Designing a nanobody against an anti-sigma factor antagonist

This site on the anti-sigma factor antagonist of an Anaerolineae bacterium posed a problem of mixed chemistry. Its mostly helical surface set valine, leucine, methionine and phenylalanine beside glutamines and basic residues, so a binder had to cover greasy groups without stranding polar ones away from water. All structures and outcomes here were computed, and nothing was measured in a lab.

Target sequence: MDNFSVNQAVSGDVAVVTIAGRVDSLTSVTLESELSKAMKEHKKIVLDMKSVEYLSSAGVRAIMKVLQSTQKSGGGVKLASLSKTVSEVLENVGVTQFVQTFSSTDEAVTSF

Starting nanobody: EVQLVESGGGLVQAGGSLRLSCVASGISGVITFMAWYRQPPGNERDWVATIFRSKTGYADSVKGRFTVSRDNAKNTLYLQMNSLEPEDTATYYCWDIFRLIWGQGTLVTVSS

Folding the sequences together gives this model.
């Protein structure tokens, strides 16, 4: 857990949540908590995943819970800067069928 | 306790059809985010199909042949498998993504 972090910033009406390190069954609890905080103020969420080294099934669950909640609010969630490894995890669960991915945070934000 | 139980597997000739069921018990609410996976003999589990709310996604190898659906009144996930090929031989598992629960699997054997 030493290198795991979640930080938020705002770009217009979009919350940009930067995630770093390993998203496992333990750290995903923190991630879900931080995403819940972001969703209190914003219905448009970008996850900046440039520094995510590992994504577990619990991390996938966290992302999909955000998608469900933001869609109920008329917003959405978008993913940015996925590594090959993380991209393959999401493809192997079929999540990329439901969630847009972008090469950069700026592209994801402007796509709203 | 929450459980997923698959059924409907068996021996079928190439070109045939099977319908798999996955019944969820011990849950509160509905099965919103579910997937089918398969594990061919001696191999890893591969993604087959995912259903999220009203949207579905399929692995390329099964598109046009398999259809995932669910019946929320029965808390049951289905996989309709048509035009079966020997390469479809595998143990098929359902996965509740939000609850992080797997079923025990049902074996499908497709003979040439």

Numbering is sequential along each chain, not an antibody scheme. Every replacement was made in the nanobody and compared with the parent sequence, meaning the best design up to that round.

1. I97->V shortened a CDR3 residue that grazed target R61 and V93. Predicted affinity fell, and the replacement was dropped. Valine kept only the faint contact with R61, probably because it had even less reach than isoleucine.

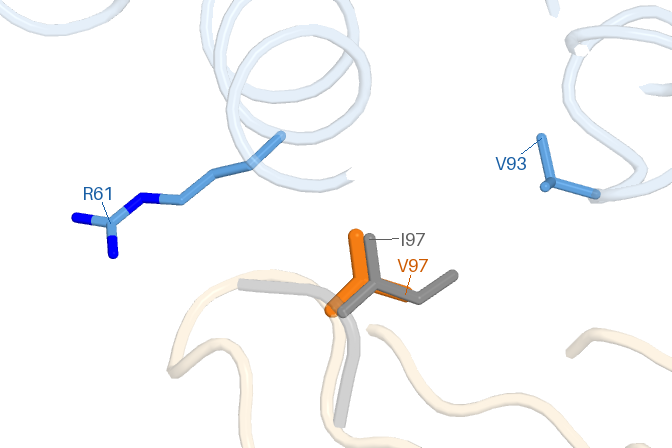
I97->V near target R61 and V93, with the old side chain gray, the new one orange and target residues blue. Dashes in these pictures mark polar contacts in a single prediction; the text follows the consensus of the predictions, so the two can differ.

2. F33->Y + R99->S changed a CDR1 ring resting on target M64 and a CDR3 arginine with no steady contact. The pair was predicted to weaken binding greatly and was discarded. The model found no reliable pose, so contacts could not explain the loss or assign blame.

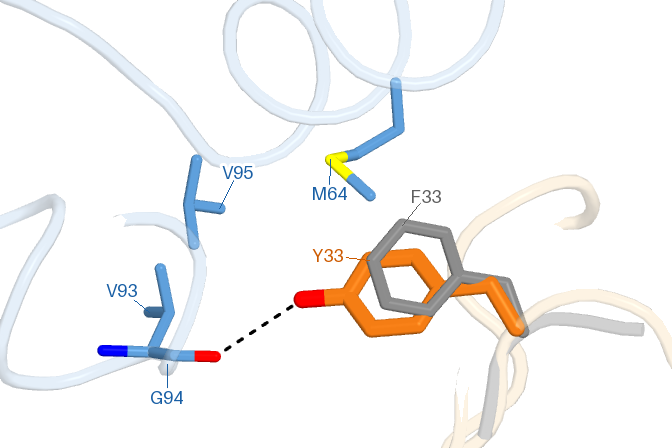
F33->Y beside target M64, V93 and V95.

3. In CDR2, R53->L + S54->D replaced an arginine hydrogen-bonded to target Q71 and a serine without a regular partner. Predicted affinity hardly moved, so the parent sequence stayed. L53 lay against target Q68, while nanobody L100 lost target S57 and A58. Gains and losses may have cancelled.

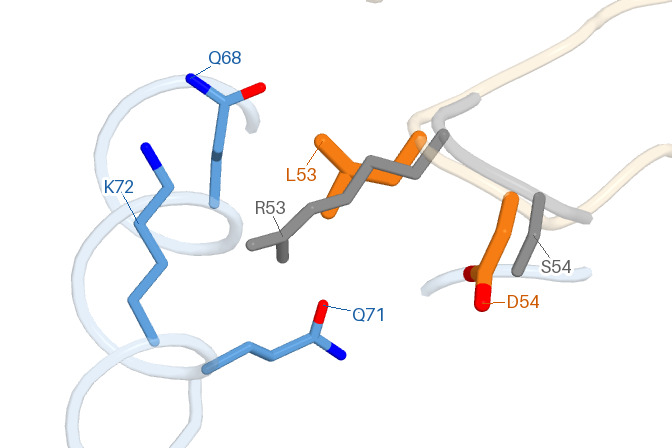
R53->L + S54->D with target Q68, Q71 and K72.

4. I31->D + I97->L altered a CDR1 residue with no steady contact and the isoleucine skimming target R61 and V93. Predicted affinity rose, and both were carried forward. L97 packed against target V60, R61 and M64, nanobody F33 gained target V95 and F98, and D31 only brushed target Q68. Leucine branches farther from the backbone and plausibly fitted better, although its share was not isolated.

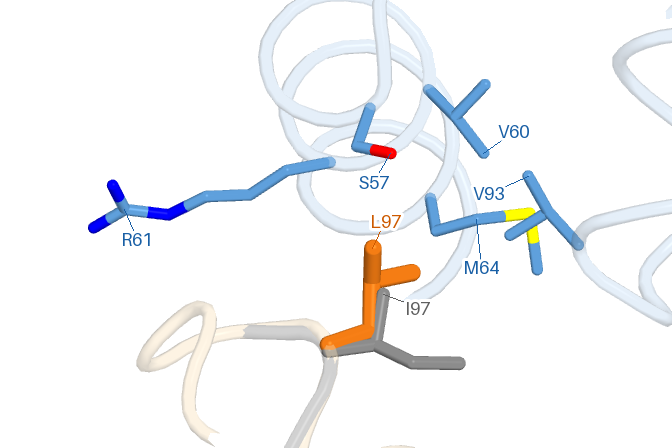
I97->L among target V60, R61, M64 and V93.

5. Y58->F + L97->V removed the hydroxyl from a CDR2 tyrosine grazing target Q97 and shortened the leucine on target V60, R61 and M64. By the model, this variant was less likely to bind, and it was dropped. F58 had no steady contact and V97 scarcely reached target R61, again suggesting that valine was too short.

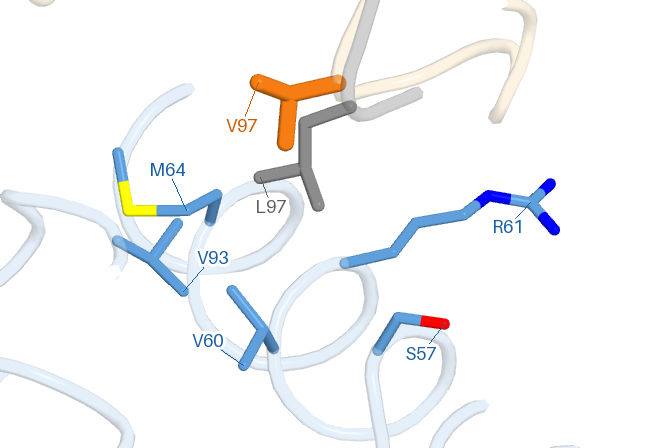
L97->V facing target V60, R61 and M64.

6. F33->H replaced the ring lying on target M64, V95 and F98. Predicted to be very harmful, it was not kept. No dependable pose emerged, but a smaller, polar ring probably suited this greasy patch poorly.

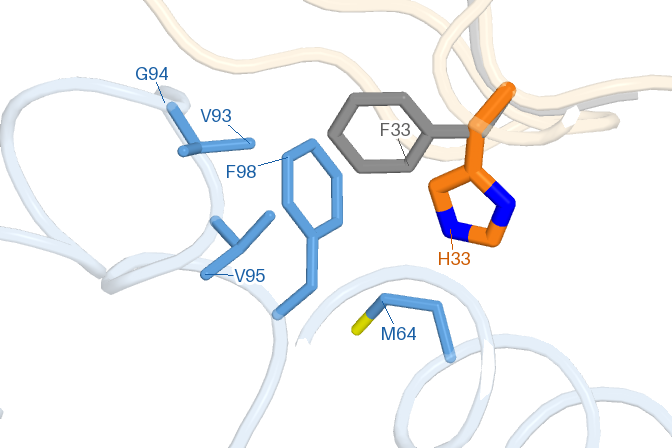
F33->H overlaid on the earlier pose, near target M64, V95 and F98.

7. T50->Q + K55->M changed two CDR2 residues that both leaned on target F98. Predicted affinity decreased sharply, leaving the parent sequence in place. The complex could not be modelled with confidence, so the cause remained open.

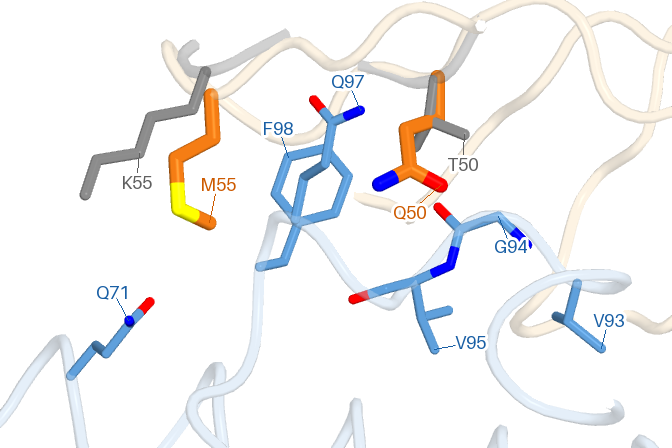
T50->Q + K55->M overlaid on the earlier pose, around target G94, Q97 and F98.

8. L97->P replaced the leucine covering target V60, R61 and M64. It was predicted to weaken binding severely and was rejected. There was no trustworthy pose to inspect, though proline, which restricts the backbone and lacks an amide hydrogen, may have distorted CDR3.

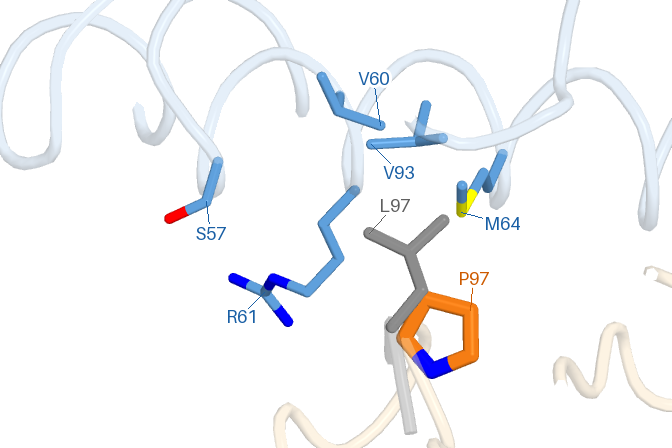
L97->P beside target V60, R61 and M64.

9. G57->R + L100->F enlarged a CDR2 glycine just touching target Q97 and F98, and a CDR3 leucine seated on target S57, A58 and R61. Predicted affinity fell steeply, and neither was kept. Crowding was one possible cause, but the pose was too uncertain to tell.

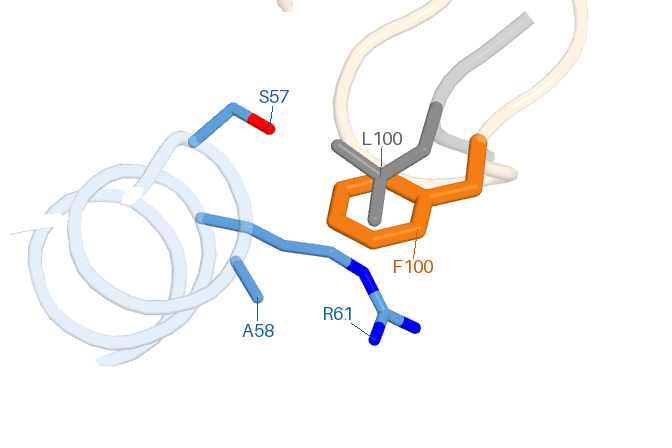
L100->F with target S57, A58 and R61.

10. T32->D + K55->R changed a CDR1 threonine lacking a steady partner and the lysine on target F98. The pair was predicted to strengthen binding and entered the parent sequence. D32 hydrogen-bonded to target Q68, while R55 kept the packing and bonded to the backbone of target Q97. Carboxylates accept hydrogen bonds and guanidinium groups donate them, so either could have contributed.

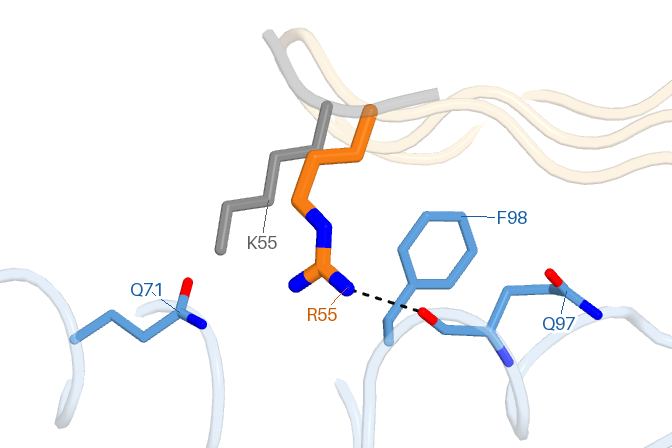
K55->R near target Q71, Q97 and F98.

11. G57->Y put a ring on the glycine that skimmed target Q97 and F98. Predicted affinity decreased, so glycine stayed. Tyrosine did pack against target G94 and Q97, which left the loss unexplained by contacts. Perhaps this position needed glycine's small size or backbone freedom.

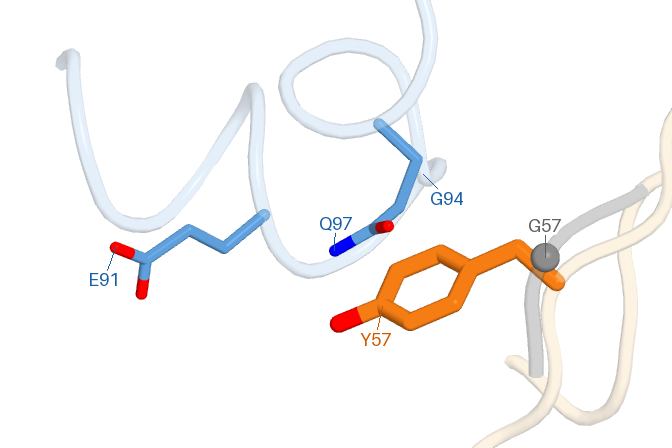
G57->Y beside target E91, G94 and Q97.

12. F33->Y, this time alone, added a hydroxyl to the ring then contacting target M64, V93, V95 and F98. It was predicted to be harmful and was set aside. Y33 hydrogen-bonded to the backbone of target V93, but nanobody Y37 and T50 lost their bonds to the backbone of target N92 and V93, respectively. The new bond may not have repaid that disruption.

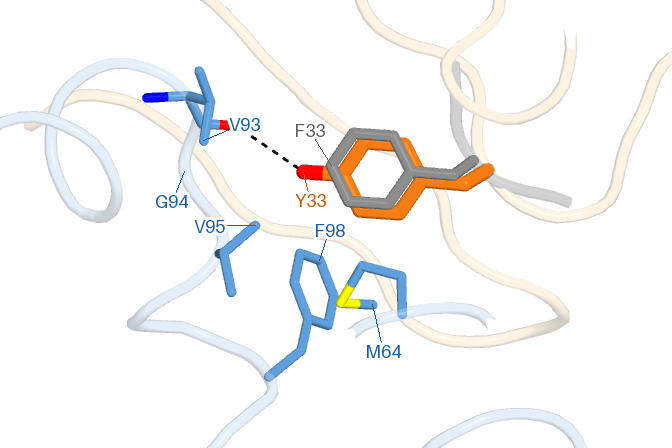
F33->Y among target M64, V93, V95 and F98.

13. R53->M replaced an arginine hydrogen-bonded to target Q71 and the backbone of target Q68. Predicted affinity increased, and methionine was retained. It lay along target Q68 and K72, while nanobody Y37 and Y58 gained hydrogen bonds and F33 lost target V93 and F98. A flexible, neutral chain may have suited the neighboring lysine better than another positive charge did.

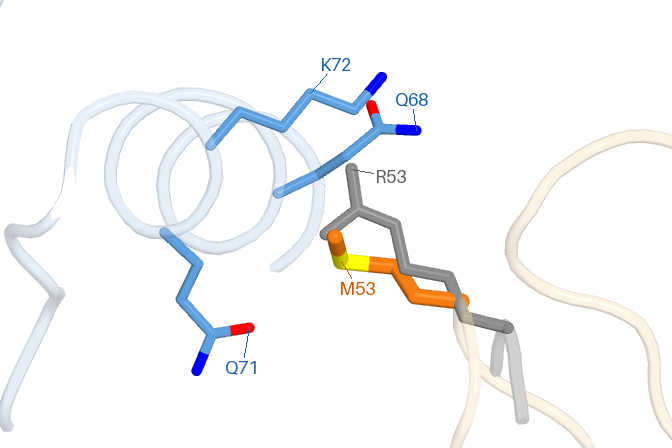
R53->M with target Q68, Q71 and K72.

14. D32->N + L100->Y changed the aspartate bonded to target Q68 and the leucine on target S57, A58 and R61. The model rated the variant less likely to bind, and it was dropped. N32 merely grazed Q68, while Y100 bonded to the backbone of A58 but left S57. Either lost contact could have mattered.

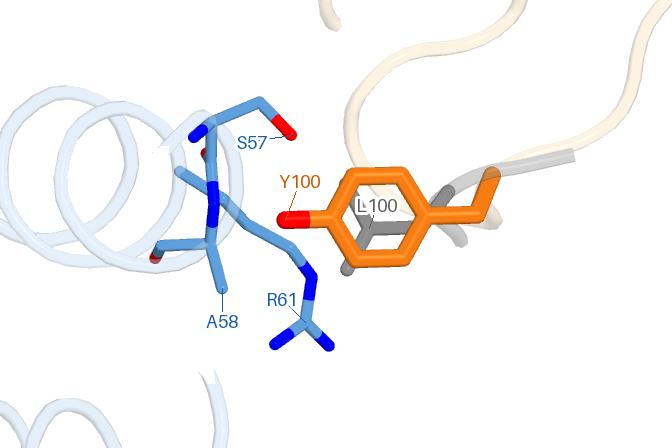
L100->Y facing target S57, A58 and R61.

15. D32->G + L97->F removed the side chain bonded to target Q68 and enlarged the one on target V60, R61 and M64. Predicted affinity fell, so the parent sequence stood. G32 lost the hydrogen bond, F97 packed against target V60 and V93, and nanobody Y37 lost its bonds to the target backbone. The missing carboxylate, the bulky ring or both may have been responsible.

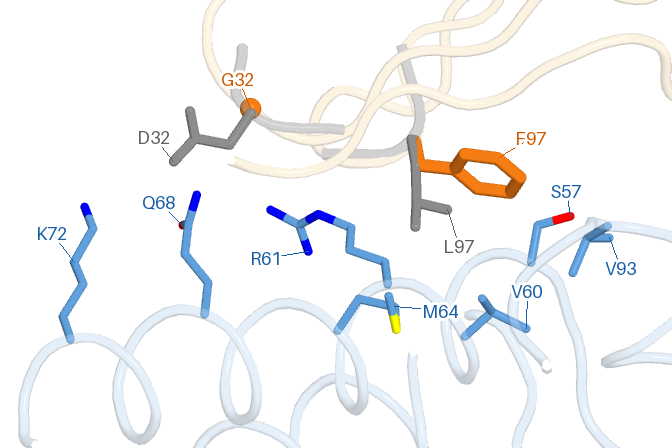
D32->G + L97->F around target V60, R61, M64, Q68 and V93.

16. L100->T placed a small polar residue where leucine covered target S57, A58 and R61. It was predicted to weaken binding greatly and was discarded. Threonine hydrogen-bonded to R61 but gave up the packing, apparently a poor exchange.

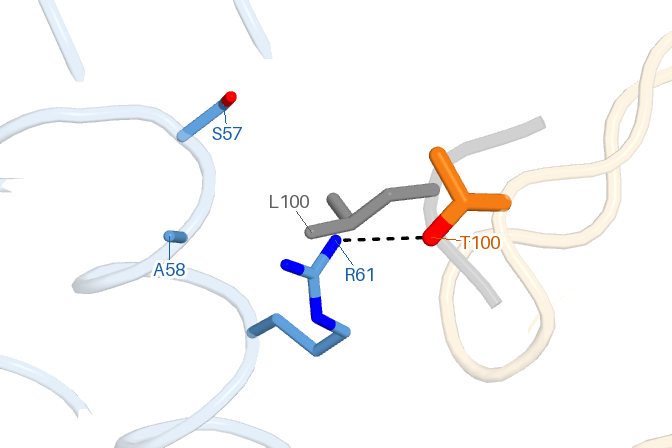
L100->T near target S57, A58 and R61.

17. T50->L + F52->I changed a threonine that touched target F98 and bonded to the backbone of target G94, and a CDR2 ring spanning target M64, L67, Q68 and F98. Predicted affinity fell sharply, and both were rejected. L50 lost the hydrogen bond, and I52 no longer reached L67 or Q68. Both losses were plausible causes.

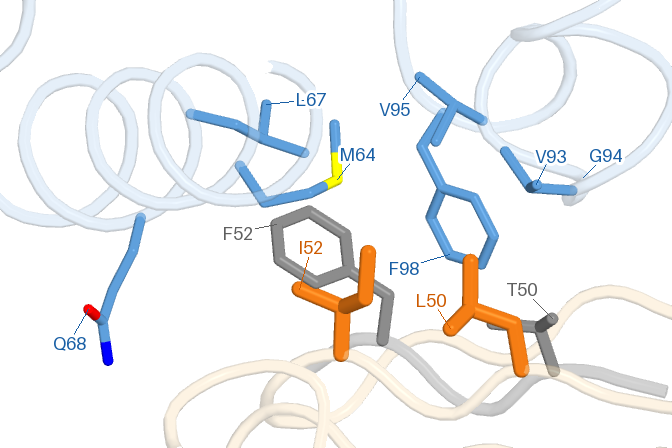
T50->L + F52->I among target M64, L67, Q68, G94 and F98.

18. F33->Y came up again, with the old ring now resting on target M64 and V95. It was predicted to be helpful and was carried forward. Y33 packed only on M64. Nanobody W47 gained target V93 and R55 bonded to the backbone of target F98, while Y37 and W95 of the nanobody lost contacts. This mixed exchange did not clearly explain the gain. The parent sequence differed from that of round 12 only by M53, suggesting that tyrosine's effect depended on that background.

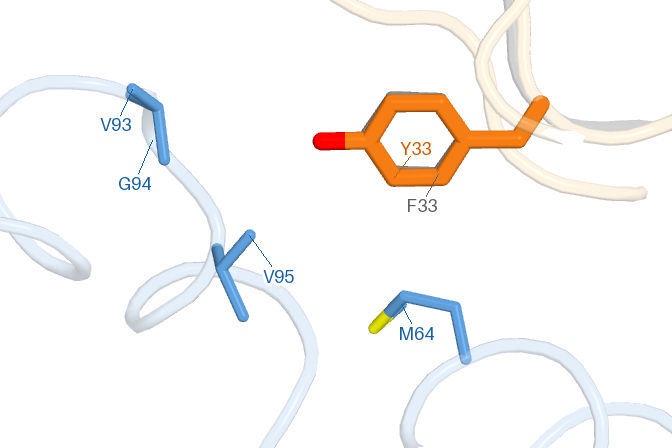
F33->Y with target M64, V93, G94 and V95.

19. R55->W replaced the arginine that lay on target F98 and bonded to the target backbone at Q97 and F98. It was predicted to be harmless but no better, so arginine stayed. Tryptophan packed against target Q71 and F98, perhaps offsetting the lost hydrogen bonds with its broad ring.

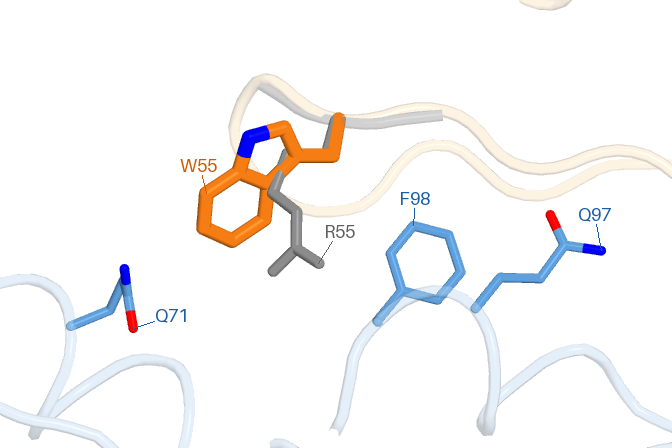
R55->W beside target Q71, Q97 and F98.

The best design came from round 18 and carried I31->D + T32->D + F33->Y + R53->M + K55->R + I97->L. Its interface was modelled with confidence, and it was predicted to be far more likely to bind than the starting nanobody.

Final nanobody: EVQLVESGGGLVQAGGSLRLSCVASGISGVDDYMAWYRQPPGNERDWVATIFMSRTGYADSVKGRFTVSRDNAKNTLYLQMNSLEPEDTATYYCWDLFRLIWGQGTLVTVSS

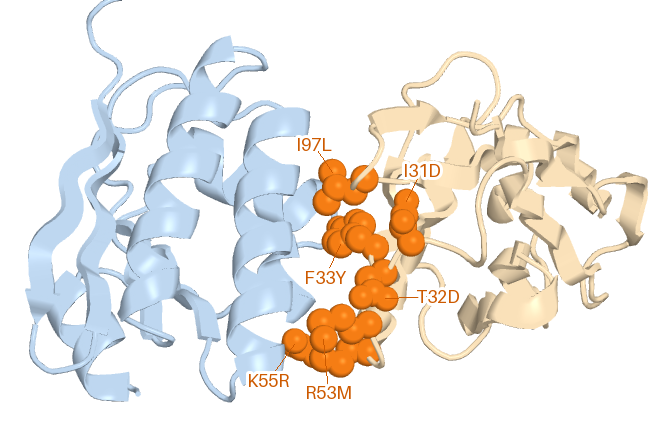
The final complex, with the target pale blue, the nanobody pale orange and side chains that differ from the start as orange spheres.

Overall, the predictions favored a hydrophobic center with hydrogen bonds around it. In CDR3, that meant leucine at 97 against target V60, R61 and M64, and leucine at 100 against target S57, A58 and R61. Nanobody rings at 33, 52 and 98 gathered around target M64, although 98 was never varied and tyrosine beat phenylalanine at 33 only with M53 present.

Around that center, the model favored aspartate at 32 for bonding to target Q68, methionine at 53 along target Q68 and K72, and threonine at 50 with arginine or tryptophan at 55 on target F98. The evidence for 32, 50 and 52 came only from paired replacements. The predictions argued against histidine at 33, valine or proline at 97, threonine at 100 and a bulky residue in place of the nanobody's G57, and they did not reward a new hydrogen bond bought at the cost of leucine's packing.